Editing a minibinder against a bacterial SMP-30/gluconolactonase/LRE-like protein

The target was a bacterial protein containing an SMP-30/gluconolactonase/LRE-like region, and the sequence used may represent just one domain of it. Its binding site combined short strands with long loops, rich in aromatic and acidic side chains.

Target sequence: MVEVDTWTHAPLFRFKPDGSVEIIDDGLDLCNGMGFSPDLKTFYSTDSPKHEIYKWDHNPTTGSITNRQVFTTIPDNWGIPDGMTVDSEGFVWSAIWYGGMVVRFDPDGKEERRVEIPAAQTSSAMFGGKDLNELYVTTASFGTGDPEKTGWEPEGFNMNTYRGGDLYRVKLDIQGKPEFVTDFAVPSS

Starting binder, 63 residues: MDIFLSAQPVPSDGGSYLLISIAAVDPDGRVSSRKLLIDDDDDDDDDDEVRLRIDGIDIVLRF

Here is the predicted structure of the unmutated complex.
Amino acid sequence: MVEVDTWTHAPLFRFKPDGSVEIIDDGLDLCNGMGFSPDLKTFYSTDSPKHEIYKWDHNPTTGSITNRQVFTTIPDNWGIPDGMTVDSEGFVWSAIWYGGMVVRFDPDGKEERRVEIPAAQTSSAMFGGKDLNELYVTTASFGTGDPEKTGWEPEGFNMNTYRGGDLYRVKLDIQGKPEFVTDFAVPSS
Amino acid sequence: MDIFLSAQPVPSDGGSYLLISIAAVDPDGRVSSRKLLIDDDDDDDDDDEVRLRIDGIDIVLRF
Repeated sequence: MVEVDTWTHAPLFRFKPDGSVEIIDDGLDLCNGMGFSPDLKTFYSTDSPKHEIYKWDHNPTTGSITNRQVFTTIPDNWGIPDGMTVDSEGFVWSAIWYGGMVVRFDPDGKEERRVEIPAAQTSSAMFGGKDLNELYVTTASFGTGDPEKTGWEPEGFNMNTYRGGDLYRVKLDIQGKPEFVTDFAVPSS
Repeated sequence: MDIFLSAQPVPSDGGSYLLISIAAVDPDGRVSSRKLLIDDDDDDDDDDEVRLRIDGIDIVLRF
């Protein structure tokens, strides 16, 4: 059991197999997309309001995560990095909230391509389909009709644009990795 | 299994939402990543905790 103050400085926790807990990172404004390279040697994390995606050394034997570095920085005029997935070639896909796109970064943090979505608030992406070559992109309608800005919109963002709420699917010549399904519940009190 | 988790509130006009970001590695080296946005619960949990269960592990987040 972990008791934490999550509201002012959100830590990134590691819950270990032995039942103990480690704090991997702290001071995050909003921790978002995370993923692993196919060889499990690199872990990726995101701090959305900082416009930063990090990479870390991951030891597949011990599970330790060390040596945080900035993997890439998302330009202010794109939006903010939200959800993420890592494909079978080790490239990082980041959904760009407000940007209406998912951007593919090579292992050195350079943009390789982008997939444009006809909704501004692209929230996450995941590979699916029989051959794992279909990119599913979630979008959100959050804030639709609200005249107040959150402060995270890029300059010139059209507050009346179609934001999202639909699921999009894009067939690619790129494959994702198989992922297992976590058993997640929020028990009622 | 290793579970990497962060949870924090996000701005909302209509209520409170909690963003939960999870990555996991099972003993066979398989990975999972997911992001959840959960509603302010109706059990009047306004003062101190959110309870989660992830792959058989009970987690209590206090805020």

The binder's first strand paired with the target's F13 and F15, while later strands lay along the target's L30 to F36 and E179 to V186. All structures and effects described here came from computation, and none was confirmed by experiment. Each mutant was compared with the template, the best design up to that point. Edited positions always belong to the binder.

Mutant 1 changed I to L at position 3, S to Y at 12 and S to R at 32. I3 had paired its backbone with the target's F15, S12 had grazed its F142, and S32 had leaned on its F180 and hydrogen bonded to that backbone. Predicted binding was greatly reduced, and the template stayed. No reliable complex emerged. Arginine may have been too large beside the target's F180, though any of the edits could have been responsible.

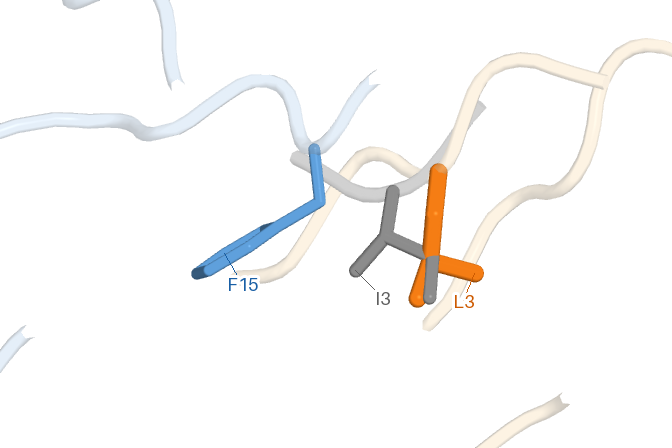
I to L at position 3 near the target's F15, with the old side chain gray, the new one orange and target residues blue. Each close-up shows one of several predicted models, with close polar atoms joined by dashes; a bond that most other predictions lack is treated as absent in the text.

Mutant 2 changed F to Y at position 4, S to A at 32 and D to A at 55. F4 had sat among the target's R14, I24, F36 and I65, S32 against its F180, and D55 against its T182 and D183. The set was predicted to be helpful and became the template. Y4 kept most of the ring's contacts and added a hydrogen bond to the target's G63 backbone. A32 touched the target's F180 and F184, and A55 retained backbone pairing with its D183. A newly bonded hydroxyl, a nonpolar group between rings and the removal of an acid beside another acid could each have contributed.

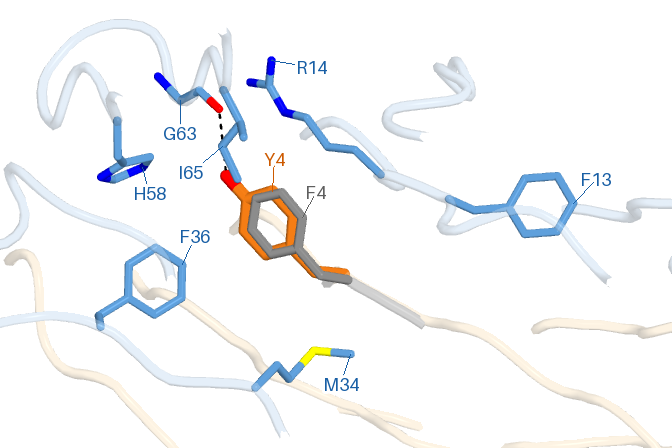
F to Y at position 4, with the target's R14, F36, G63 and I65.

Mutant 3 changed Q to E at position 8 and R to A at 53. Q8 had rested on the target's A10 and L30. R53 had formed a salt bridge with the target's D183, touched P187 and paired with the A185 backbone. Predicted binding was sharply reduced, so both edits were dropped. E8 lost the target's L30, and A53 kept only the backbone pairing. Adding an acid near the target's D29 while removing a base near its D183 probably suited this acidic surface poorly.

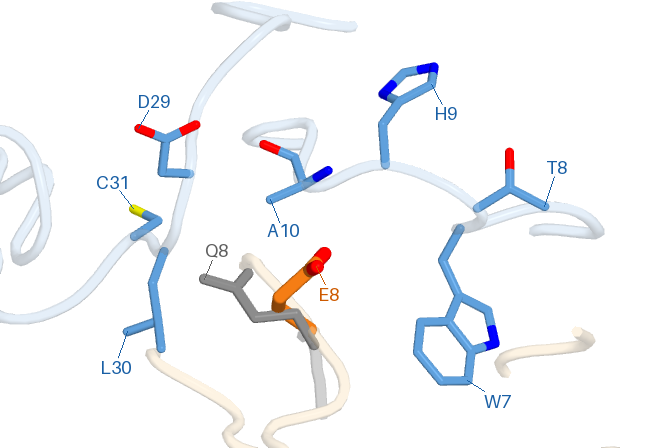
Q to E at position 8, with the target's A10, D29 and L30.

Mutant 4 changed I to V at position 22, R to Y at 30 and L to M at 36. These residues had touched the target's F184, F180 and, faintly, V186, respectively. The combination was predicted to be harmful and was discarded. V22 and Y30 kept the same partners, and M36 reached the target's F184, while the binder's S33 lost a backbone hydrogen bond to the target's E179. These small shifts did not clearly explain the result.

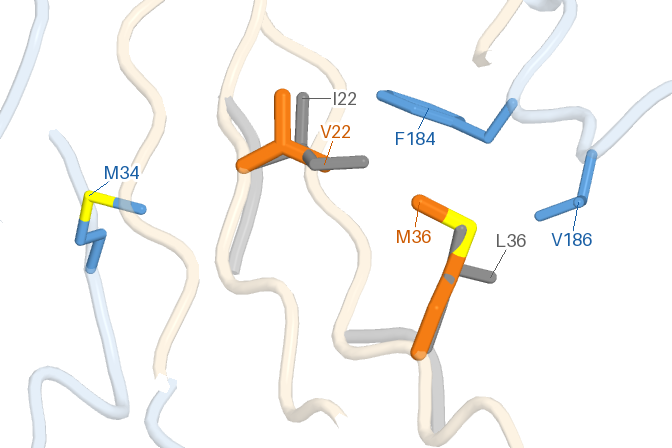
I to V at position 22 and L to M at 36, with the target's M34, F184 and V186.

Mutant 5 changed R to W at position 34, R to W at 53 and G to K at 56. R34 had lain against the target's F184, R53 along its D183, A185 and P187, and G56 had bonded through its backbone to D183. Predicted binding was greatly reduced, leaving the template in place. The binder could not be positioned with confidence. Bulky replacements along the same target loop may have crowded it, and losing glycine may have strained the binder's turn.

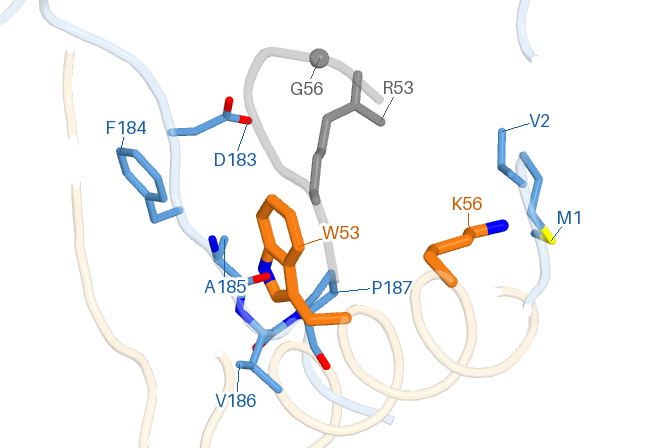
R to W at position 53 and G to K at 56, laid onto the template's pose beside the target's D183 to P187.

Mutant 6 changed Y to K at position 4, L to Y at 5 and R to N at 62. Y4 had nestled among the target's R14, F36 and I65. L5 had paired with the target's F13 and touched F15, and R62 had paired with its V4 backbone. These edits were predicted to be very harmful and were rejected. No dependable pose was found. One plausible cause was the exchange of a ring for a positive charge in a largely nonpolar pocket beside the target's R14.

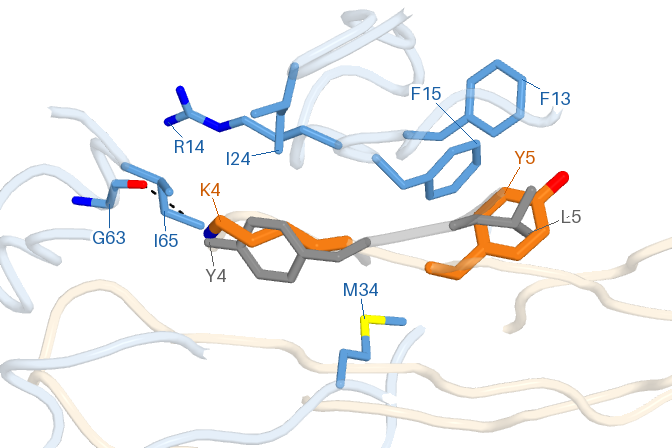
Y to K at position 4 and L to Y at 5, with the target's F13, R14, F15 and I65.

Mutant 7 changed L to N at position 19 and A to V at 24. L19 had touched the target's L30, and A24 its F180. Predicted binding was improved, and this mutant became the template. N19 stayed against the target's L30 and added a hydrogen bond to its N32, while V24 reached both F180 and F184. The gain may have come from matching an amide to an amide, from filling space between the rings, or from both.

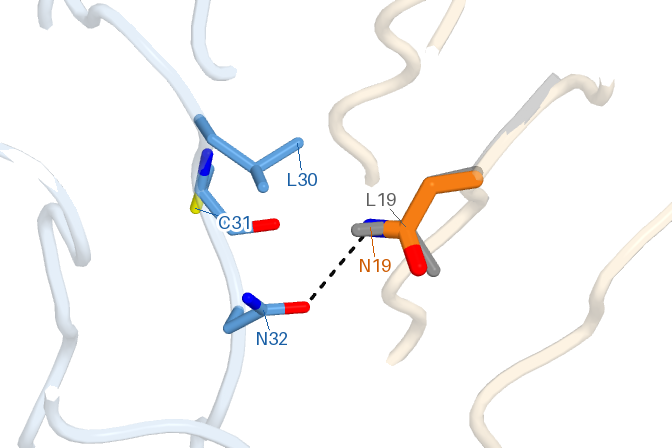
L to N at position 19, with the target's L30, C31 and N32.

Mutant 8 changed S to R at position 12, S to P at 21 and S to T at 33. S12 had touched the target's F142, S21 had hydrogen bonded to the backbone of its C31 and N32, and S33 to its E179. Together the edits were predicted to be helpful, and all entered the template. R12 and T33 kept their partners. P21 gave up the hydrogen bonds but fitted against the target's C31, N32 and M34. Proline often disrupts strands, yet here its ring may have supplied a snug nonpolar fit. The presence of R12 also showed that a long side chain could be accommodated there.

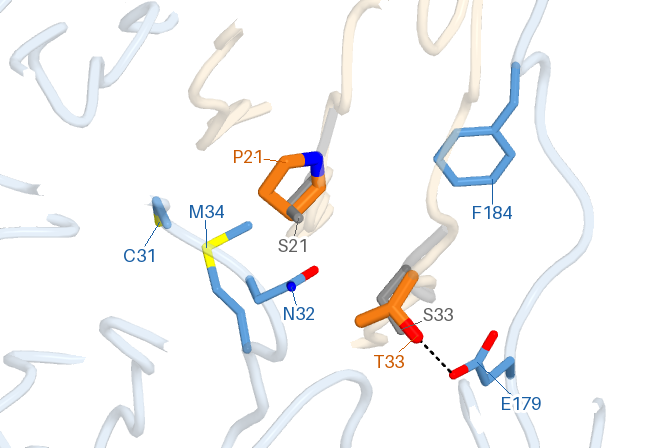
S to P at position 21 and S to T at 33, with the target's C31, N32, M34 and E179.

Mutant 9 changed Q to A at position 8, P to E at 11 and D to R at 45. Q8 had touched the target's A10 and L30 and bonded to the backbone of its W7, T8 and D29, whereas P11 and D45 had no lasting partners. Predicted binding was essentially unchanged, and the template was kept. A8 retained only the target's L30, E11 skimmed its V4 and F142, and R45 stayed clear. Glutamine thus seemed dispensable, suggesting that mutant 3 had suffered from the added acid or the loss of R53.

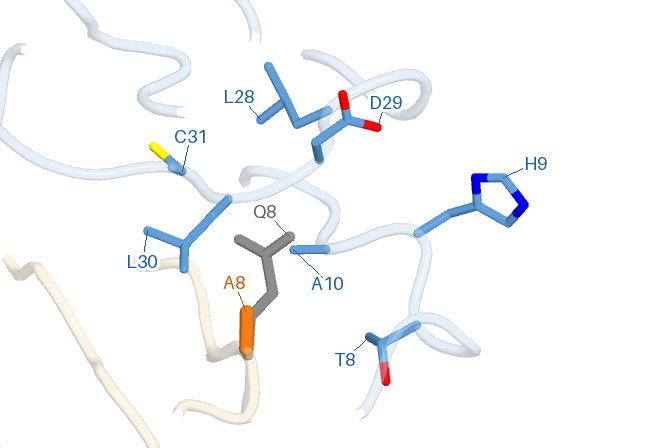
Q to A at position 8, with the target's T8, A10, D29 and L30.

Mutant 10 changed G to N at position 29 and I to M at 57. G29 had only brushed the target's L40, and I57 had no consistent partner. The pair was predicted to be harmless but brought no gain, so it was not adopted. N29 settled against the target's L40, and M57 reached its V2 and F15. These extra contacts were probably too peripheral to matter.

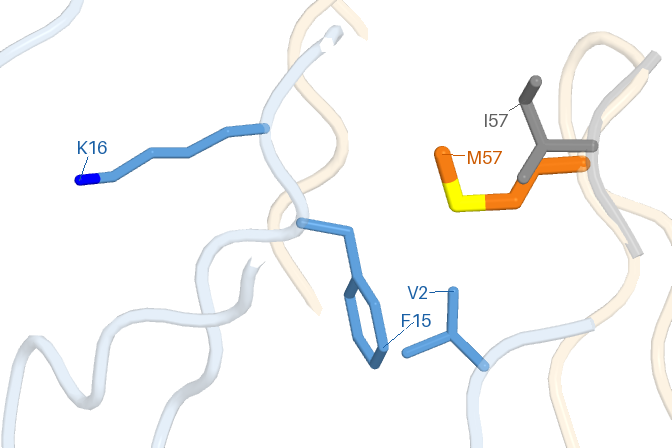
I to M at position 57, with the target's V2, F15 and K16.

Mutant 11 changed P to E at position 11, I to T at 20 and I to M at 57. None of these residues had engaged the target persistently. With predicted binding about unchanged, the template stood. E11 grazed the target's F142, T20 remained out of contact, and M57 again met the target's F15. All apparently lay outside the core of the interface.

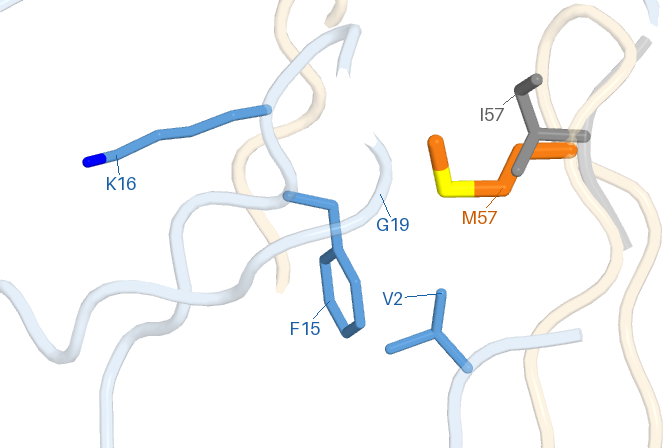
I to M at position 57, with the target's V2, F15, K16 and G19.

Mutant 12 changed P to E at position 11, S to T at 16 and K to R at 35. P11 and S16 had been free of regular contacts, while K35 had a hydrogen bond to the target's N32 and a salt bridge with its D82. The edits were predicted to be harmless, without displacing the template. R35 preserved both interactions and also bonded to the target's S123 backbone, and T16 just reached its V4. Either basic residue seemed able to serve at position 35.

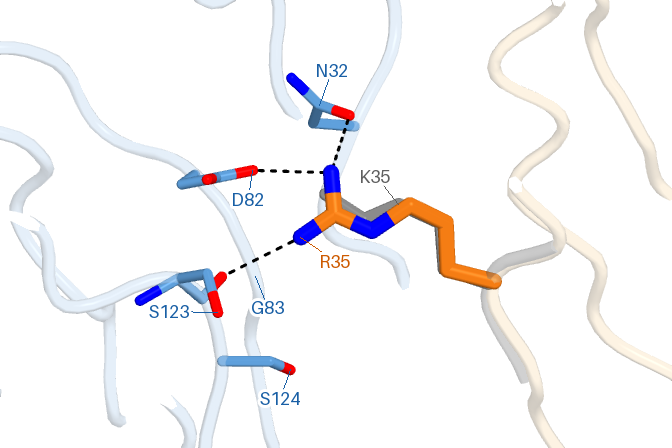
K to R at position 35, with the target's N32, D82 and S123.

Mutant 13 changed P to E at position 11, I to V at 38 and D to R at 45. Only I38 had a regular partner, the target's V186. Predicted binding was effectively unchanged, and nothing was carried forward. V38 still touched the target's V186, so the smaller branched side chain appeared sufficient.

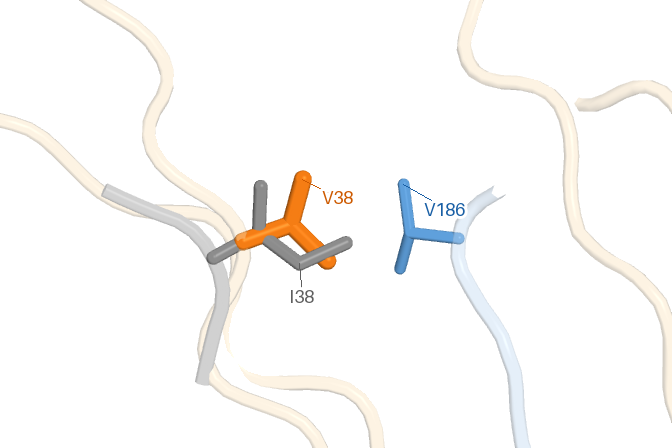
I to V at position 38, with the target's V186.

Mutant 14 changed D to S at position 2, T to S at 33 and R to Y at 34. D2 had formed a salt bridge with the target's R14 and touched its P17, T33 had bonded to its E179, and R34 had lain on its F184. Predicted binding was reduced, and the template remained. S2 held the target's R14 by a hydrogen bond alone. S33 lost its side-chain bond to the target's E179, and Y34 bonded to T182 instead of covering F184. The binder's I22 and V24 also lost that ring, so both weaker charge pairing and looser packing were plausible causes.

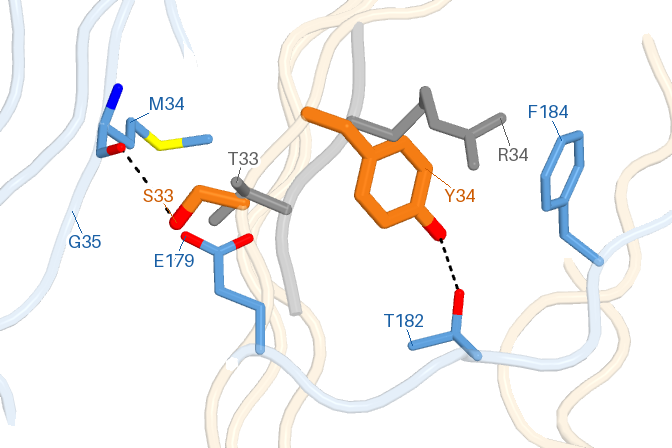
T to S at position 33 and R to Y at 34, with the target's M34, E179, T182 and F184.

Mutant 15 changed T to Y at position 33 and R to I at 34, whose partners had been the target's E179 and F184. The pair was predicted to be strongly harmful and was set aside. Y33 spread across the target's M34, G35, F36 and E179, and I34 still touched its F184. However, the binder's V24 and A32 lost that ring, and its I38 lost the target's V186. The large tyrosine may have wedged the surfaces apart, although the removal of R34 could also have mattered.

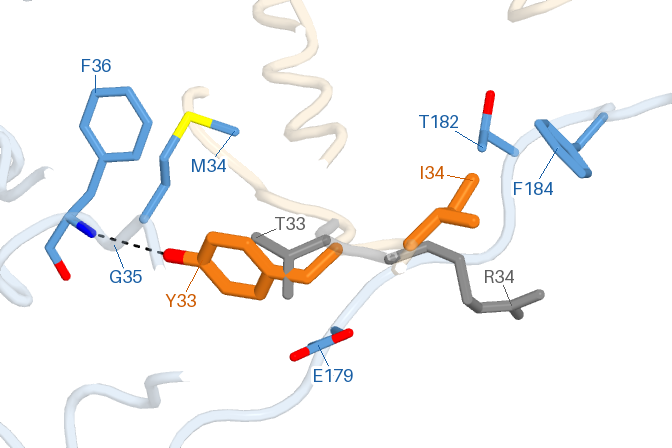
T to Y at position 33 and R to I at 34, with the target's M34, F36, E179 and F184.

Mutant 16 changed Y to K at position 4, S to N at 16 and R to T at 53. Y4 had filled its pocket by the target's R14, F36 and I65, S16 had no stable partner, and R53 had paired with the target's A185 and touched its P187. Predicted binding was greatly reduced, so the template was retained. The pose was too uncertain for contacts to be read. Lysine at 4 and loss of arginine at 53 had each accompanied large losses before, making both suspects.

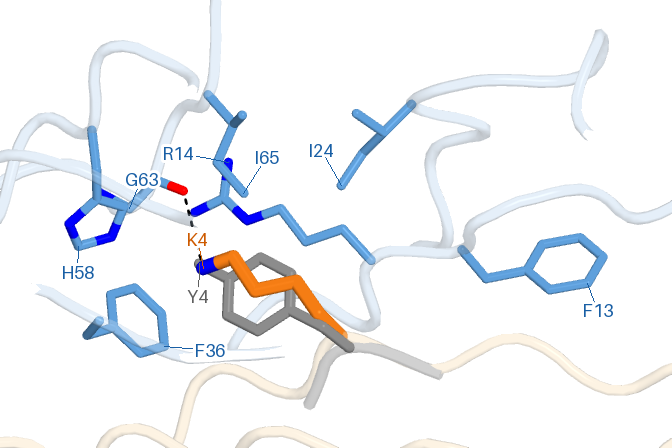
Y to K at position 4, with the target's R14, F36, G63 and I65.

Mutant 17 changed D to R at position 45 and V to A at 50, neither of which had been in sustained contact with the target. Predicted binding was about unchanged, and the template stayed. The new residues also remained off the interface, which probably explained why even a charge reversal made little difference.

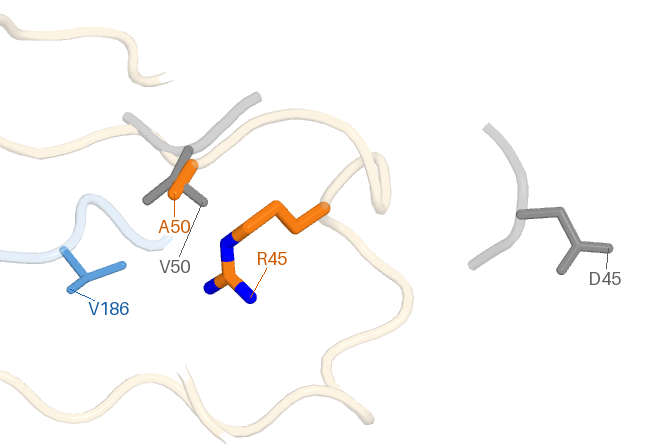
V to A at position 50 and D to R at 45, with the target's V186.

The best design overall was mutant 8, which included the edits of mutants 2 and 7. Its predicted binding was greatly improved over the start, and its interface was modelled with confidence.

Final binder: MDIYLSAQPVPRDGGSYLNIPIAVVDPDGRVATRKLLIDDDDDDDDDDEVRLRIAGIDIVLRF

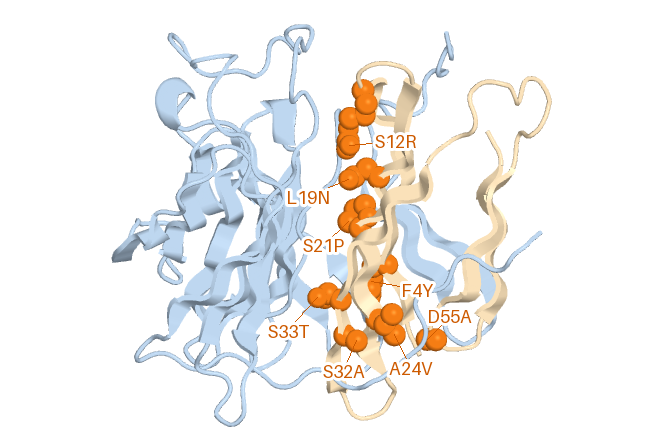
The final complex, with the target pale blue, the binder pale orange and side chains that differ from the start as orange spheres.

Because edits came in groups, the lessons for individual positions remained inferences. The predictions favored a binder that kept its backbone pairing with the target's F13, F15, F180, D183 and A185, and placed an aromatic residue at position 4, with tyrosine able to reach the target's G63. They favored compact nonpolar side chains at binder positions 22, 24 and 32 against the target's F180 and F184, and proline at 21 by its C31 to M34. The preferred polar matches were binder D2 with target R14, binder N19 with target N32, binder T33 with target E179, and either lysine or arginine at 35 with target D82.

Arginine was best left at binder positions 34 and 53, since every mutant replacing either had reduced predicted binding. The predictions also argued against lysine at 4, an acid at 8 and bulky residues at 32 or 33. Binder positions 11, 45, 50 and 57 tolerated the changes tried but offered no predicted gain.